Target, a signal transduction protein from Nitrospinaceae: MESIESQMTTPVINIYSEATAKEAAQLMKEKRIGSLLIKGYEGYVGIVSEKDLLYKVVGEDLPPNTVRLSSIMTESILSIEKTASSSKASILMLKYKINHLAITENDDIVGILSIKDLVHTKEKQSS

Starting antibody Fv: VH: EVKLDETGGGLVQPGRPMKLSCVASGFTFKNYNMNWVRQSPEKGLEWVAQIKARNEGYETYYSDSVKGRFTISRDDSKSSVYLQMNNLRAEDMGIYYCTSYKNVNEYWGQGTLVTVSA VL: DVVMTQTPLSLPVSLGDQASISCRSSQSRELQSINTNVHWYLQKPGQSPKLLIYKVSNRYSGVPDRFSGSGSGTDFTLKISRVEAEDLGVYFCSQTIMFETTFGGGTKLEIK

Predicted complex (target, then binder):
């Protein structure tokens, strides 16, 4: 059983909710990541993924530079403590059909775990 | 003046199918996820199924108690959501509500009663 | 799975009393939602549930300020500062995690 800490992406890459979908796509490309945490005035307020950009921007034929992240982000961010097992993380991702999970330490988000980071664990297949 | 109007309930024998419909007005239907929630004296309020809005790919989700038997669908041109219920069981009996969902079950219909004969 | 345990099951009051209803989530400490999606509904006899409080403490449009919600972690409370006749009915809490909503068993607010 591998630790979440060894598999998670850190440092946390984030962007403000007022940024555009174009800026989010550029940052994802630059950092080679599939999701971004969205910052508001008091901490994180959402998450945006490649799927959100595809479905809510490109699939809706909207110019990416006109779309604010606050309008397309997912406001329900699931997190798990970094001390939890990677098998539990994979089970939760499968249960909720999500590809990314925020990782916390003492209530602070310290990383993001993607389903790709778990590709070698067999527990993600148990659901 | 949001309205959700469920129809299609009634008396049905165990093992038989039934289809519920819900017509929405007073909001931009295509932008809302839609739920079915049921209520019975024995189990109270129970989420049944969800269908996502178009910009979330119309993805569907089901409670474990109805997976494989129930199908949720929608027609945005008619502002309607549907619940096809196959192989009905006694435990499926109750009042079925359609609800609009955008982070909370905000708008609720009046409900339609599904009675599965004993 | 999340279970929402609601207490009390019945709450007899006199008009003008304060009322307090509790809801506890079985959500594990290892799994958290950054946005706490705990909500409160009132169902009056013969009606569908109506949203009162969303995201723990926010009153929905048209809800009187005698209703207040509070809580954190796994423990949540709905308070009514001065019960009026129109407040009688069954109160439900709920928690939503992603697509899945789990409801509490209900608390019947009724006259003593």
């Amino acid at each position: 059983m591998e630790s979440i800490e060894s598999q998670m992406t850190t440092p946390v890459i984030n962007i403000y909710s007022e940024a555009t979908a174009k800026e989010a796509a550029q940052l994802m490309k630059e950092k080679r990541i599939g999701s971004l945490l969205i910052k508001g005035y008091e901490g994180y307020v959402g998450i945006v993924s490649e799927k959100d950009l595809l479905y809510k921007v490109v699939g809706e034929d909207l110019p990416p530079n006109t779309v604010r992240l606050s309008s397309i982000m997912t406001e329900s961010i699931l997190s798990i403590e970094k001390t939890a097992s990677s098998s539990k993380a994979s089970i939760l991702m499968l249960k909720y059909k999500i590809n990314h999970l925020a990782i916390t330490e003492n209530d602070d988000i310290v990383g993001i775990l993607s389903i790709k980071d778990l590709v070698h664990t067999k527990e993600k297949q148990s659901s | 003046e949001v309205k959700l109007d469920e129809t299609g309930g009634g008396l049905v024998q165990p093992g038989r199918p039934m289809k519920l419909s819900c017509v929405a007005s007073g909001f931009t239907f295509k932008n809302y996820n839609m739920n079915w929630v049921r209520q019975s004296p024995e189990k109270g309020l129970e989420w049944v199924a969800q269908i996502k809005a178009r910009n979330e790919g119309y993805e569907t989700y089901y409670s474990d108690s109805v997976k494989g038997r129930f199908t949720i669908s929608r027609d945005d041109s008619k502002s309607s959501v549907y619940l096809q219920m196959n192989n009905l069981r006694a435990e499926d009996m109750g009042i079925y509500y359609c609800t609009s969902y955008k982070n909370v079950n905000e708008y609720w219909g009046q409900g339609t009663l599904v009675t599965v004969s004993a | 799975d999340v279970v929402m345990t609601q207490t009390p099951l019945s709450l007899p009051v006199s008009l003008g009393d304060q009322a307090s209803i509790s809801c506890r989530s079985s959500q594990s400490r290892e799994l958290q939602s950054i946005n706490t999606n705990v909500h409160w509904y009132l169902q009056k006899p013969g009606q569908s549930p109506k949203l009162l409080i969303y995201k723990v403490s926010n009153r929905y449009s048209g809800v009187p300020d005698r209703f207040s919600g509070s809580g954190s972690g796994t423990d949540f409370t709905l308070k009514i500062s001065r019960v009026e006749a129109e407040d009688l009915g069954v109160y439900f809490c709920s928690q939503t995690i992603m697509f899945e909503t789990t409801f509490g068993g209900g608390t019947k607010l009724e006259i003593k």

The site combined a target strand around I77–S79 with two helical surfaces. CDR-L1 paired with the strand and reached K88 and L92, CDR-L3 rested on L78 and Y96, and CDR-H2 faced K51, K56 and E60. Numbering is sequential along each chain; binder residues carry VH or VL, and unprefixed residues belong to the target. All structures and binding effects described here were computed rather than measured.

## Round 1

The predicted outcome of VH E56N for target engagement was a loss. The glutamate had packed against K56, whereas asparagine hydrogen-bonded to it. Removing negative charge beside this lysine may have outweighed the new bond. VL I97 also lost contact with Y96. The starting sequence remained the working design.

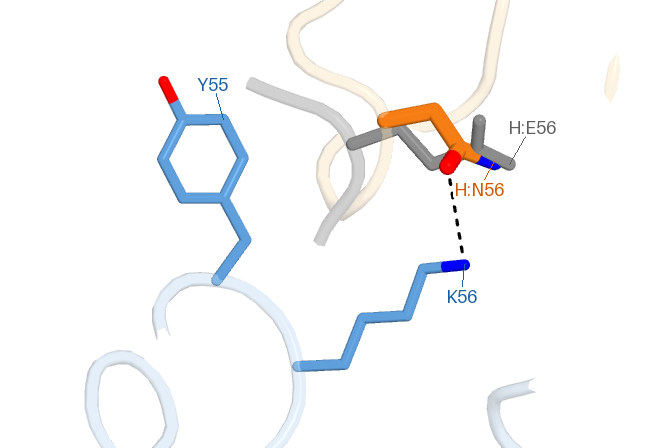
VH E56N near Y55 and K56, with the old side chain gray, the new one orange and target residues blue. Each close-up shows one of several predicted models, with close polar atoms joined by dashes; the text counts only contacts that most of the models share.

## Round 2

The combination of VH N55D, VH N103R, VL E30D and VL M98G was predicted to reduce affinity and was discarded. Both aspartates preserved their predecessors' contacts. VH R103 hydrogen-bonded to the S71 backbone instead of E75, and VL G98 gave up the methionine's packing on S76, L78 and Y96. No replacement could be blamed individually.

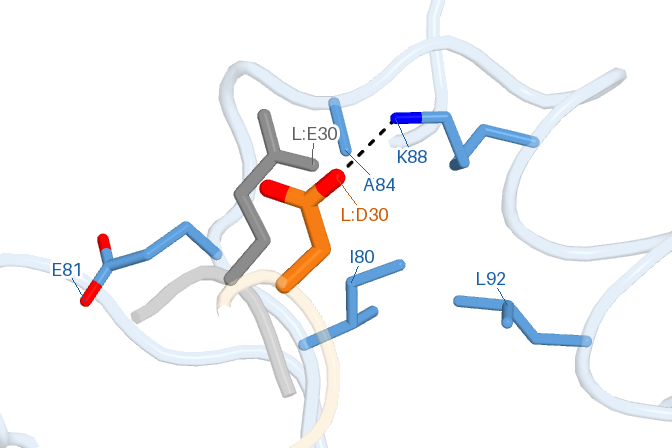
VL E30D with target I80, E81, A84, K88 and L92.

## Round 3

Against the target, VL Q32T made for an essentially unchanged predicted binder and was not kept. Glutamine and threonine both paired with S79 backbone to backbone, an interaction that probably depended little on the side chain.

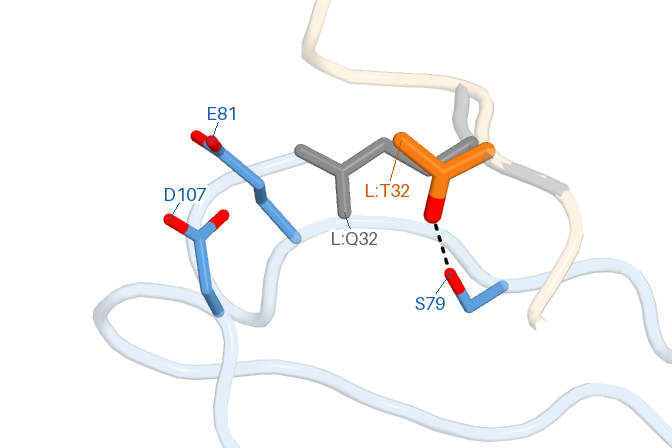
VL Q32T with target S79, E81 and D107.

## Round 4

The VL T36P variant was predicted to associate more readily than the working design and replaced it. Threonine had made no stable target contact, and proline only grazed S76. Neighboring VL N35 gained hydrogen bonds to S76 and the Y44 backbone, although VL N37 lost its bond to S76 and VL D1 its salt bridge to K95. Proline restricts the backbone and may have favored a loop shape suited to the strand.

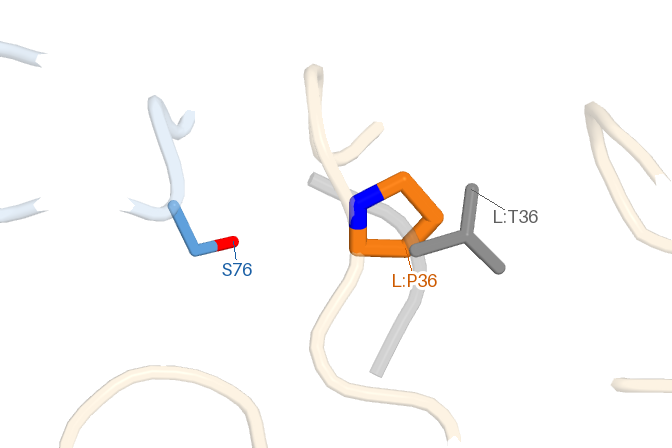
VL T36P beside target S76.

## Round 5

For VL M98Y, the computed outcome was a large loss of engagement, and methionine was retained. It had packed against Y96 and I98 from CDR-L3; tyrosine also reached T74 and L78. However, VL I97 lost L78 and VL N35 lost its bond to S76, suggesting that the rigid ring crowded its neighbors.

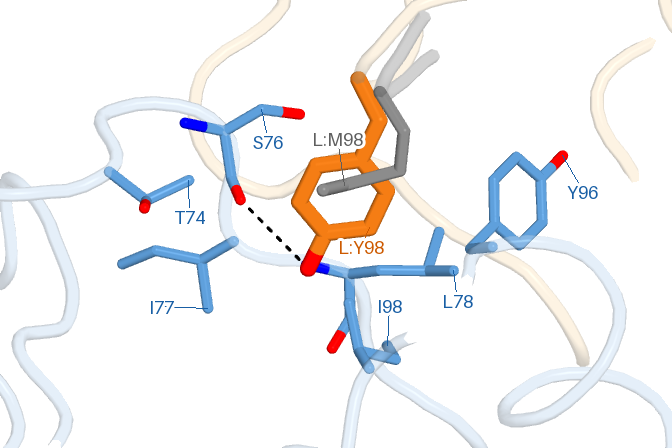
VL M98Y with target T74, S76, I77, L78, Y96 and I98.

## Round 6

Together, VH R54Y, VH E56Y, VL S33N and VL N35F were predicted to reduce affinity sharply and were dropped. The original residues had supplied a salt bridge to E60, packing on K56 and hydrogen bonds to Y44 and S76. The variant could not be placed reliably on the target, so its contacts offered no explanation.

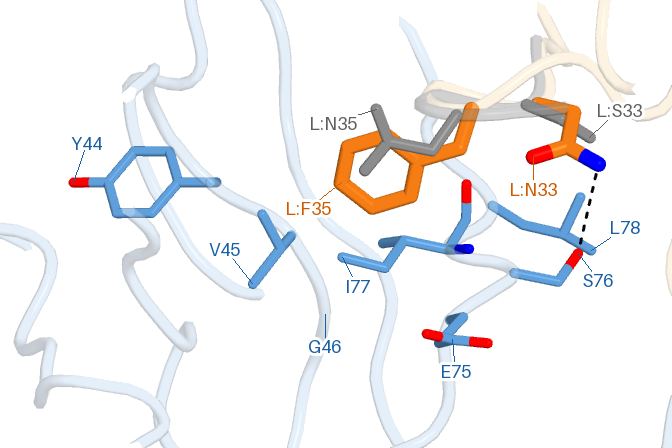
VL N35F and VL S33N with target Y44–G46 and E75–L78.

## Round 7

VH N55Y made for a worse predicted binder and was rejected. Both side chains packed against K56 and E60, so the local contacts did not explain the decline. Across the interface, VL E30 and VL N35 lost hydrogen bonds to E81 and S76, respectively.

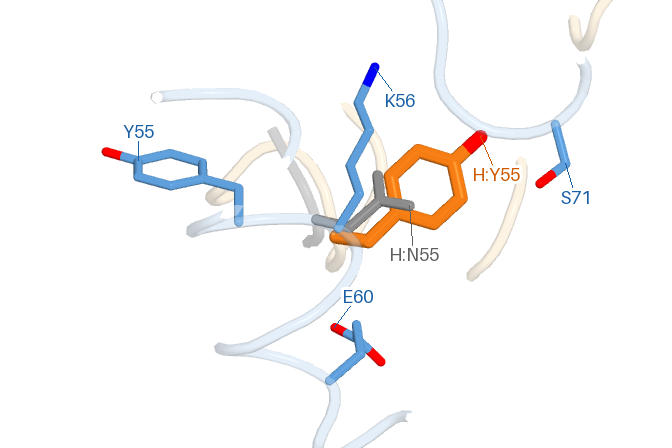
VH N55Y with target Y55, K56, E60 and S71.

## Round 8

A variant carrying VH N103K, VL E30D, VL L31I and VL Q32K was predicted to associate more readily and became the working design. In CDR-H3, VH K103 formed a salt bridge with E75, which the asparagine by then only brushed. VL K32 kept the bonds to S79 and added a salt bridge with D107. VL I31 extended packing from L92 to I80 and K88, while VL D30 retained the K88 salt bridge.

Elsewhere, VH E59 gained a hydrogen bond to Y55, and VL S28 one to K88. Better charge pairing and packing plausibly both contributed, but this round did not separate them.

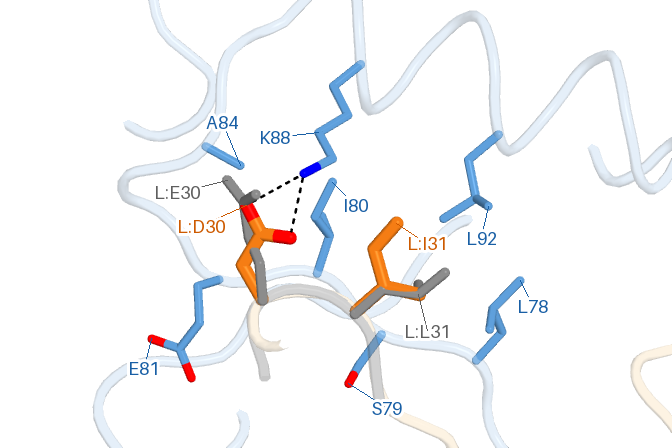
VL E30D and VL L31I with target L78–E81, A84, K88 and L92.

## Round 9

The reversion VL D30E left predicted engagement about the same, and aspartate stayed. Both acids formed the K88 salt bridge and the backbone bond to E81, although VL S28 lost its bond to K88. The shorter side chain therefore seemed unnecessary for the preceding gain.

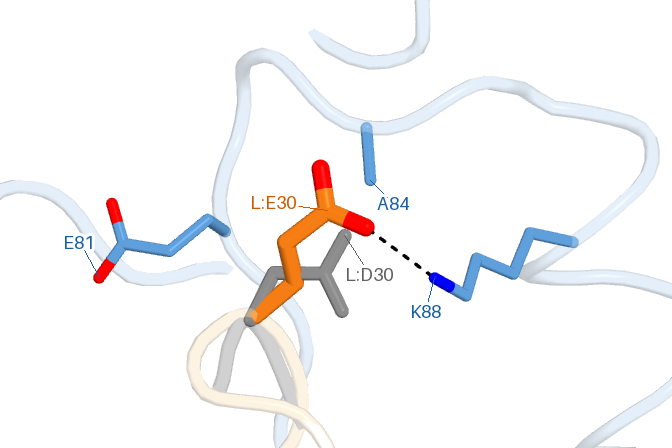
VL D30E with target E81, A84 and K88.

## Round 10

VH R54H was computed to be roughly affinity-neutral and was not adopted. A histidine hydrogen bond replaced the arginine salt bridge with E60, suggesting that a polar contact sufficed at this CDR-H2 position.

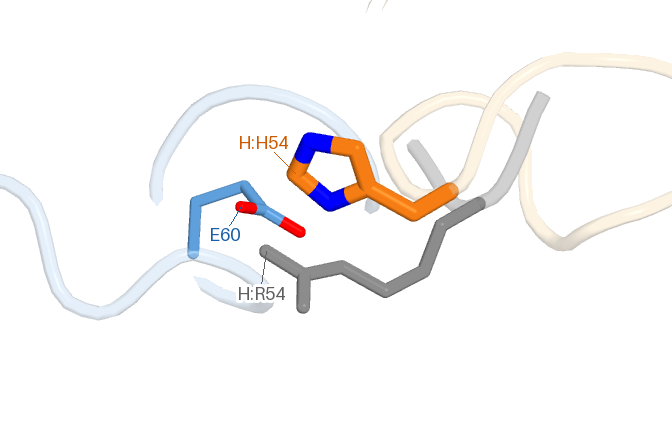
VH R54H beside target E60.

## Round 11

Combining VH N55F, VH E56W, VH E59V and VL E100Y made for a far worse predicted binder, which was set aside. The replacements put bulky rings where smaller residues had met K56 and removed the acids paired with K51 and K95. Either change could have mattered, but the modelled complex was too uncertain to interpret.

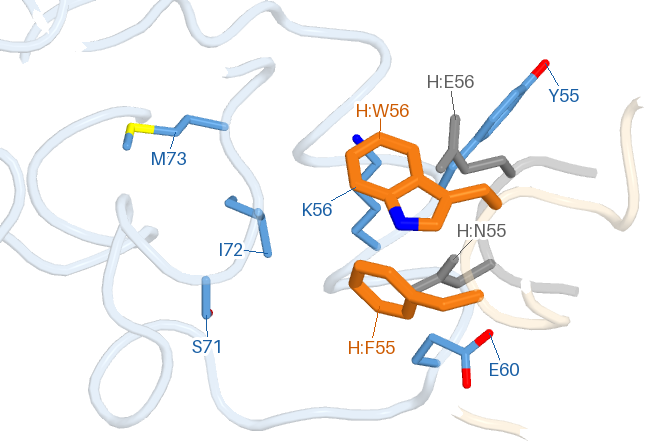
VH N55F and VH E56W with target Y55, K56, E60 and S71–M73.

## Round 12

With VH E59V alone, the variant was predicted to associate far less readily than the working design, so glutamate was kept. The acid had formed a salt bridge with K51 and a hydrogen bond with Y55. Short, nonpolar valine could supply neither and only skimmed K97. Those losses probably explained the decline and may have contributed to the previous one.

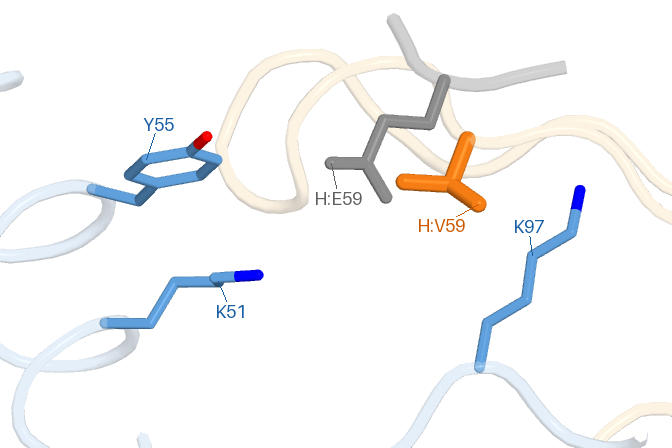
VH E59V with target K51, Y55 and K97.

## Round 13

The predicted outcome of VL I97D was a large loss of engagement, and it was discarded. Isoleucine had packed against L78 and Y96, whereas aspartate scarcely reached S76 and Y96. A carboxylate, costly to strip of water, probably suited this hydrophobic patch poorly. VH E59 also exchanged K51 and Y55 for K97.

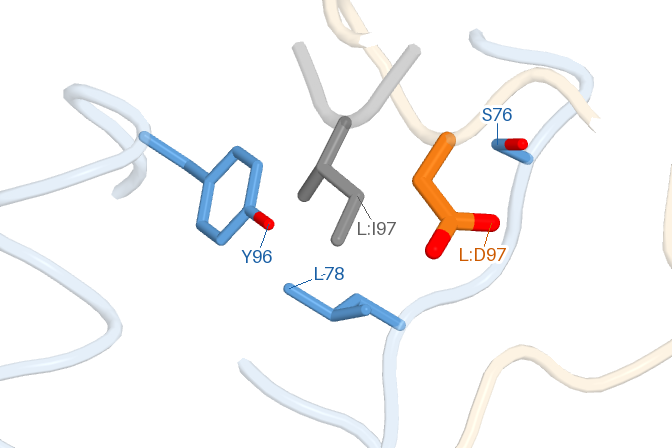
VL I97D with target S76, L78 and Y96.

## Round 14

VL I34N was classed as affinity-reducing in the predictions and was not retained. Asparagine preserved the backbone pairing with I77 and added hydrogen bonds to the Y44 and I77 backbones, but lost the packing on I109. VL D30 also lost its E81 contacts. The extra polar bonds apparently did not compensate.

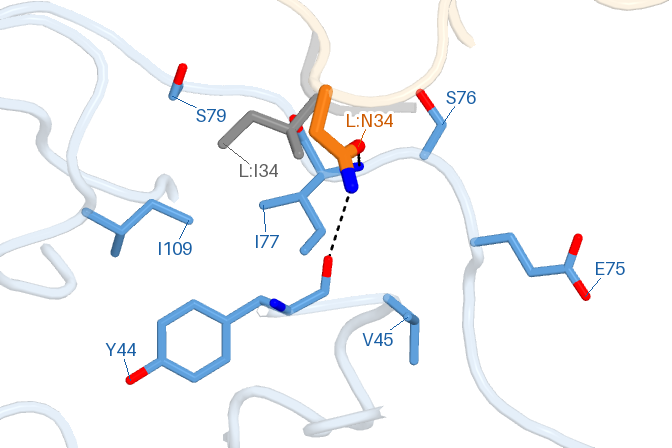
VL I34N with target Y44, V45, E75–I77, S79 and I109.

## Round 15

Against the target, VL D30N made for a far worse predicted binder and was rejected. The similarly sized amide kept the backbone bond to E81 but lost the packing there and the K88 salt bridge. Since glutamate had been tolerated, negative charge appeared to matter more than length.

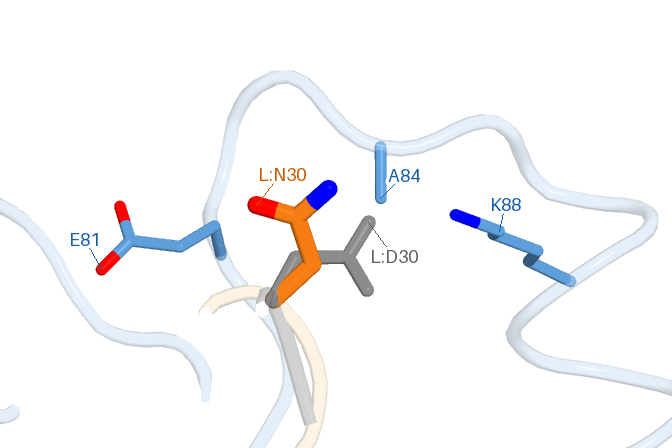
VL D30N with target E81, A84 and K88.

## Round 16

The VH K103D variant was expected to associate less readily than the working design, which kept its lysine. The salt bridge with E75 disappeared, and aspartate found no lasting target contact, consistent with repulsion between the two acids.

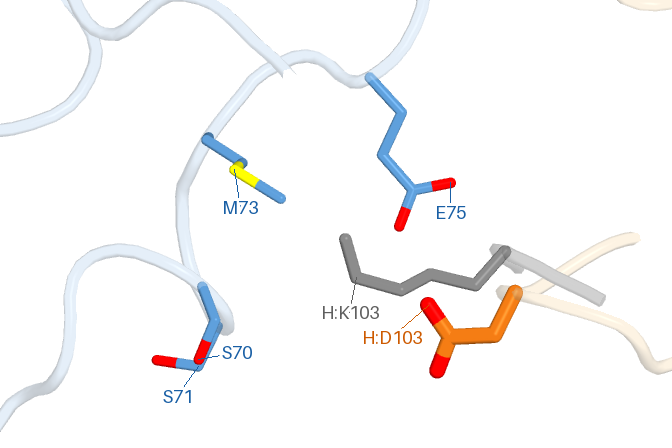
VH K103D with target S70, S71, M73 and E75.

## Final design and target preferences

The best design carried VL T36P from round 4 and VH N103K, VL E30D, VL L31I and VL Q32K from round 8. It was predicted to bind far better than the starting Fv, with a confidently modelled interface.

Final sequence: VH: EVKLDETGGGLVQPGRPMKLSCVASGFTFKNYNMNWVRQSPEKGLEWVAQIKARNEGYETYYSDSVKGRFTISRDDSKSSVYLQMNNLRAEDMGIYYCTSYKKVNEYWGQGTLVTVSA VL: DVVMTQTPLSLPVSLGDQASISCRSSQSRDIKSINPNVHWYLQKPGQSPKLLIYKVSNRYSGVPDRFSGSGSGTDFTLKISRVEAEDLGVYFCSQTIMFETTFGGGTKLEIK

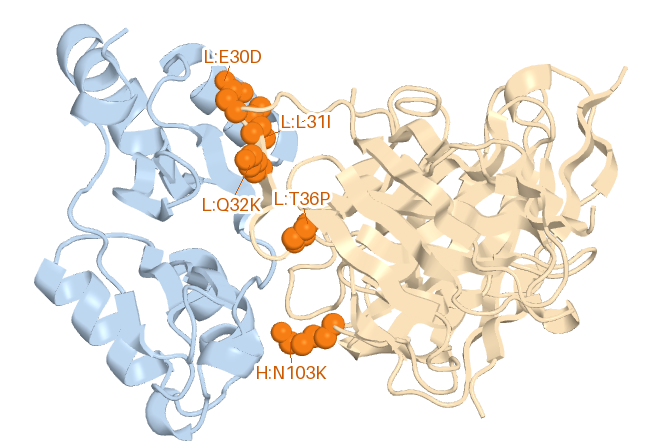
The final complex, with the target pale blue, the binder pale orange and side chains differing from the start as orange spheres.

The predictions favored a CDR-L1 whose backbone paired with I77, S79 and E81, followed by proline at VL 36. They favored hydrophobic side chains at VL 34, against I77 and I109, and at VL 97, against L78 and Y96, with methionine preferred over tyrosine at VL 98. The clearest charge preferences were an acid of either length at VL 30, facing K88, and glutamate at VH 59, facing K51 and Y55. Lysine was preferred over aspartate at VH 103, opposite E75. VL I31 and VL K32 were supported only as part of a group, while VH 54 accepted arginine or histidine.

The predictions disfavored neutralizing the acids at VL 30, VH 56 or VH 59, making VL 34 or VL 97 polar, and placing tyrosine at VH 55 or VL 98. Added hydrogen bonds or bulk generally did not repay the loss of well-matched charges and existing hydrophobic packing.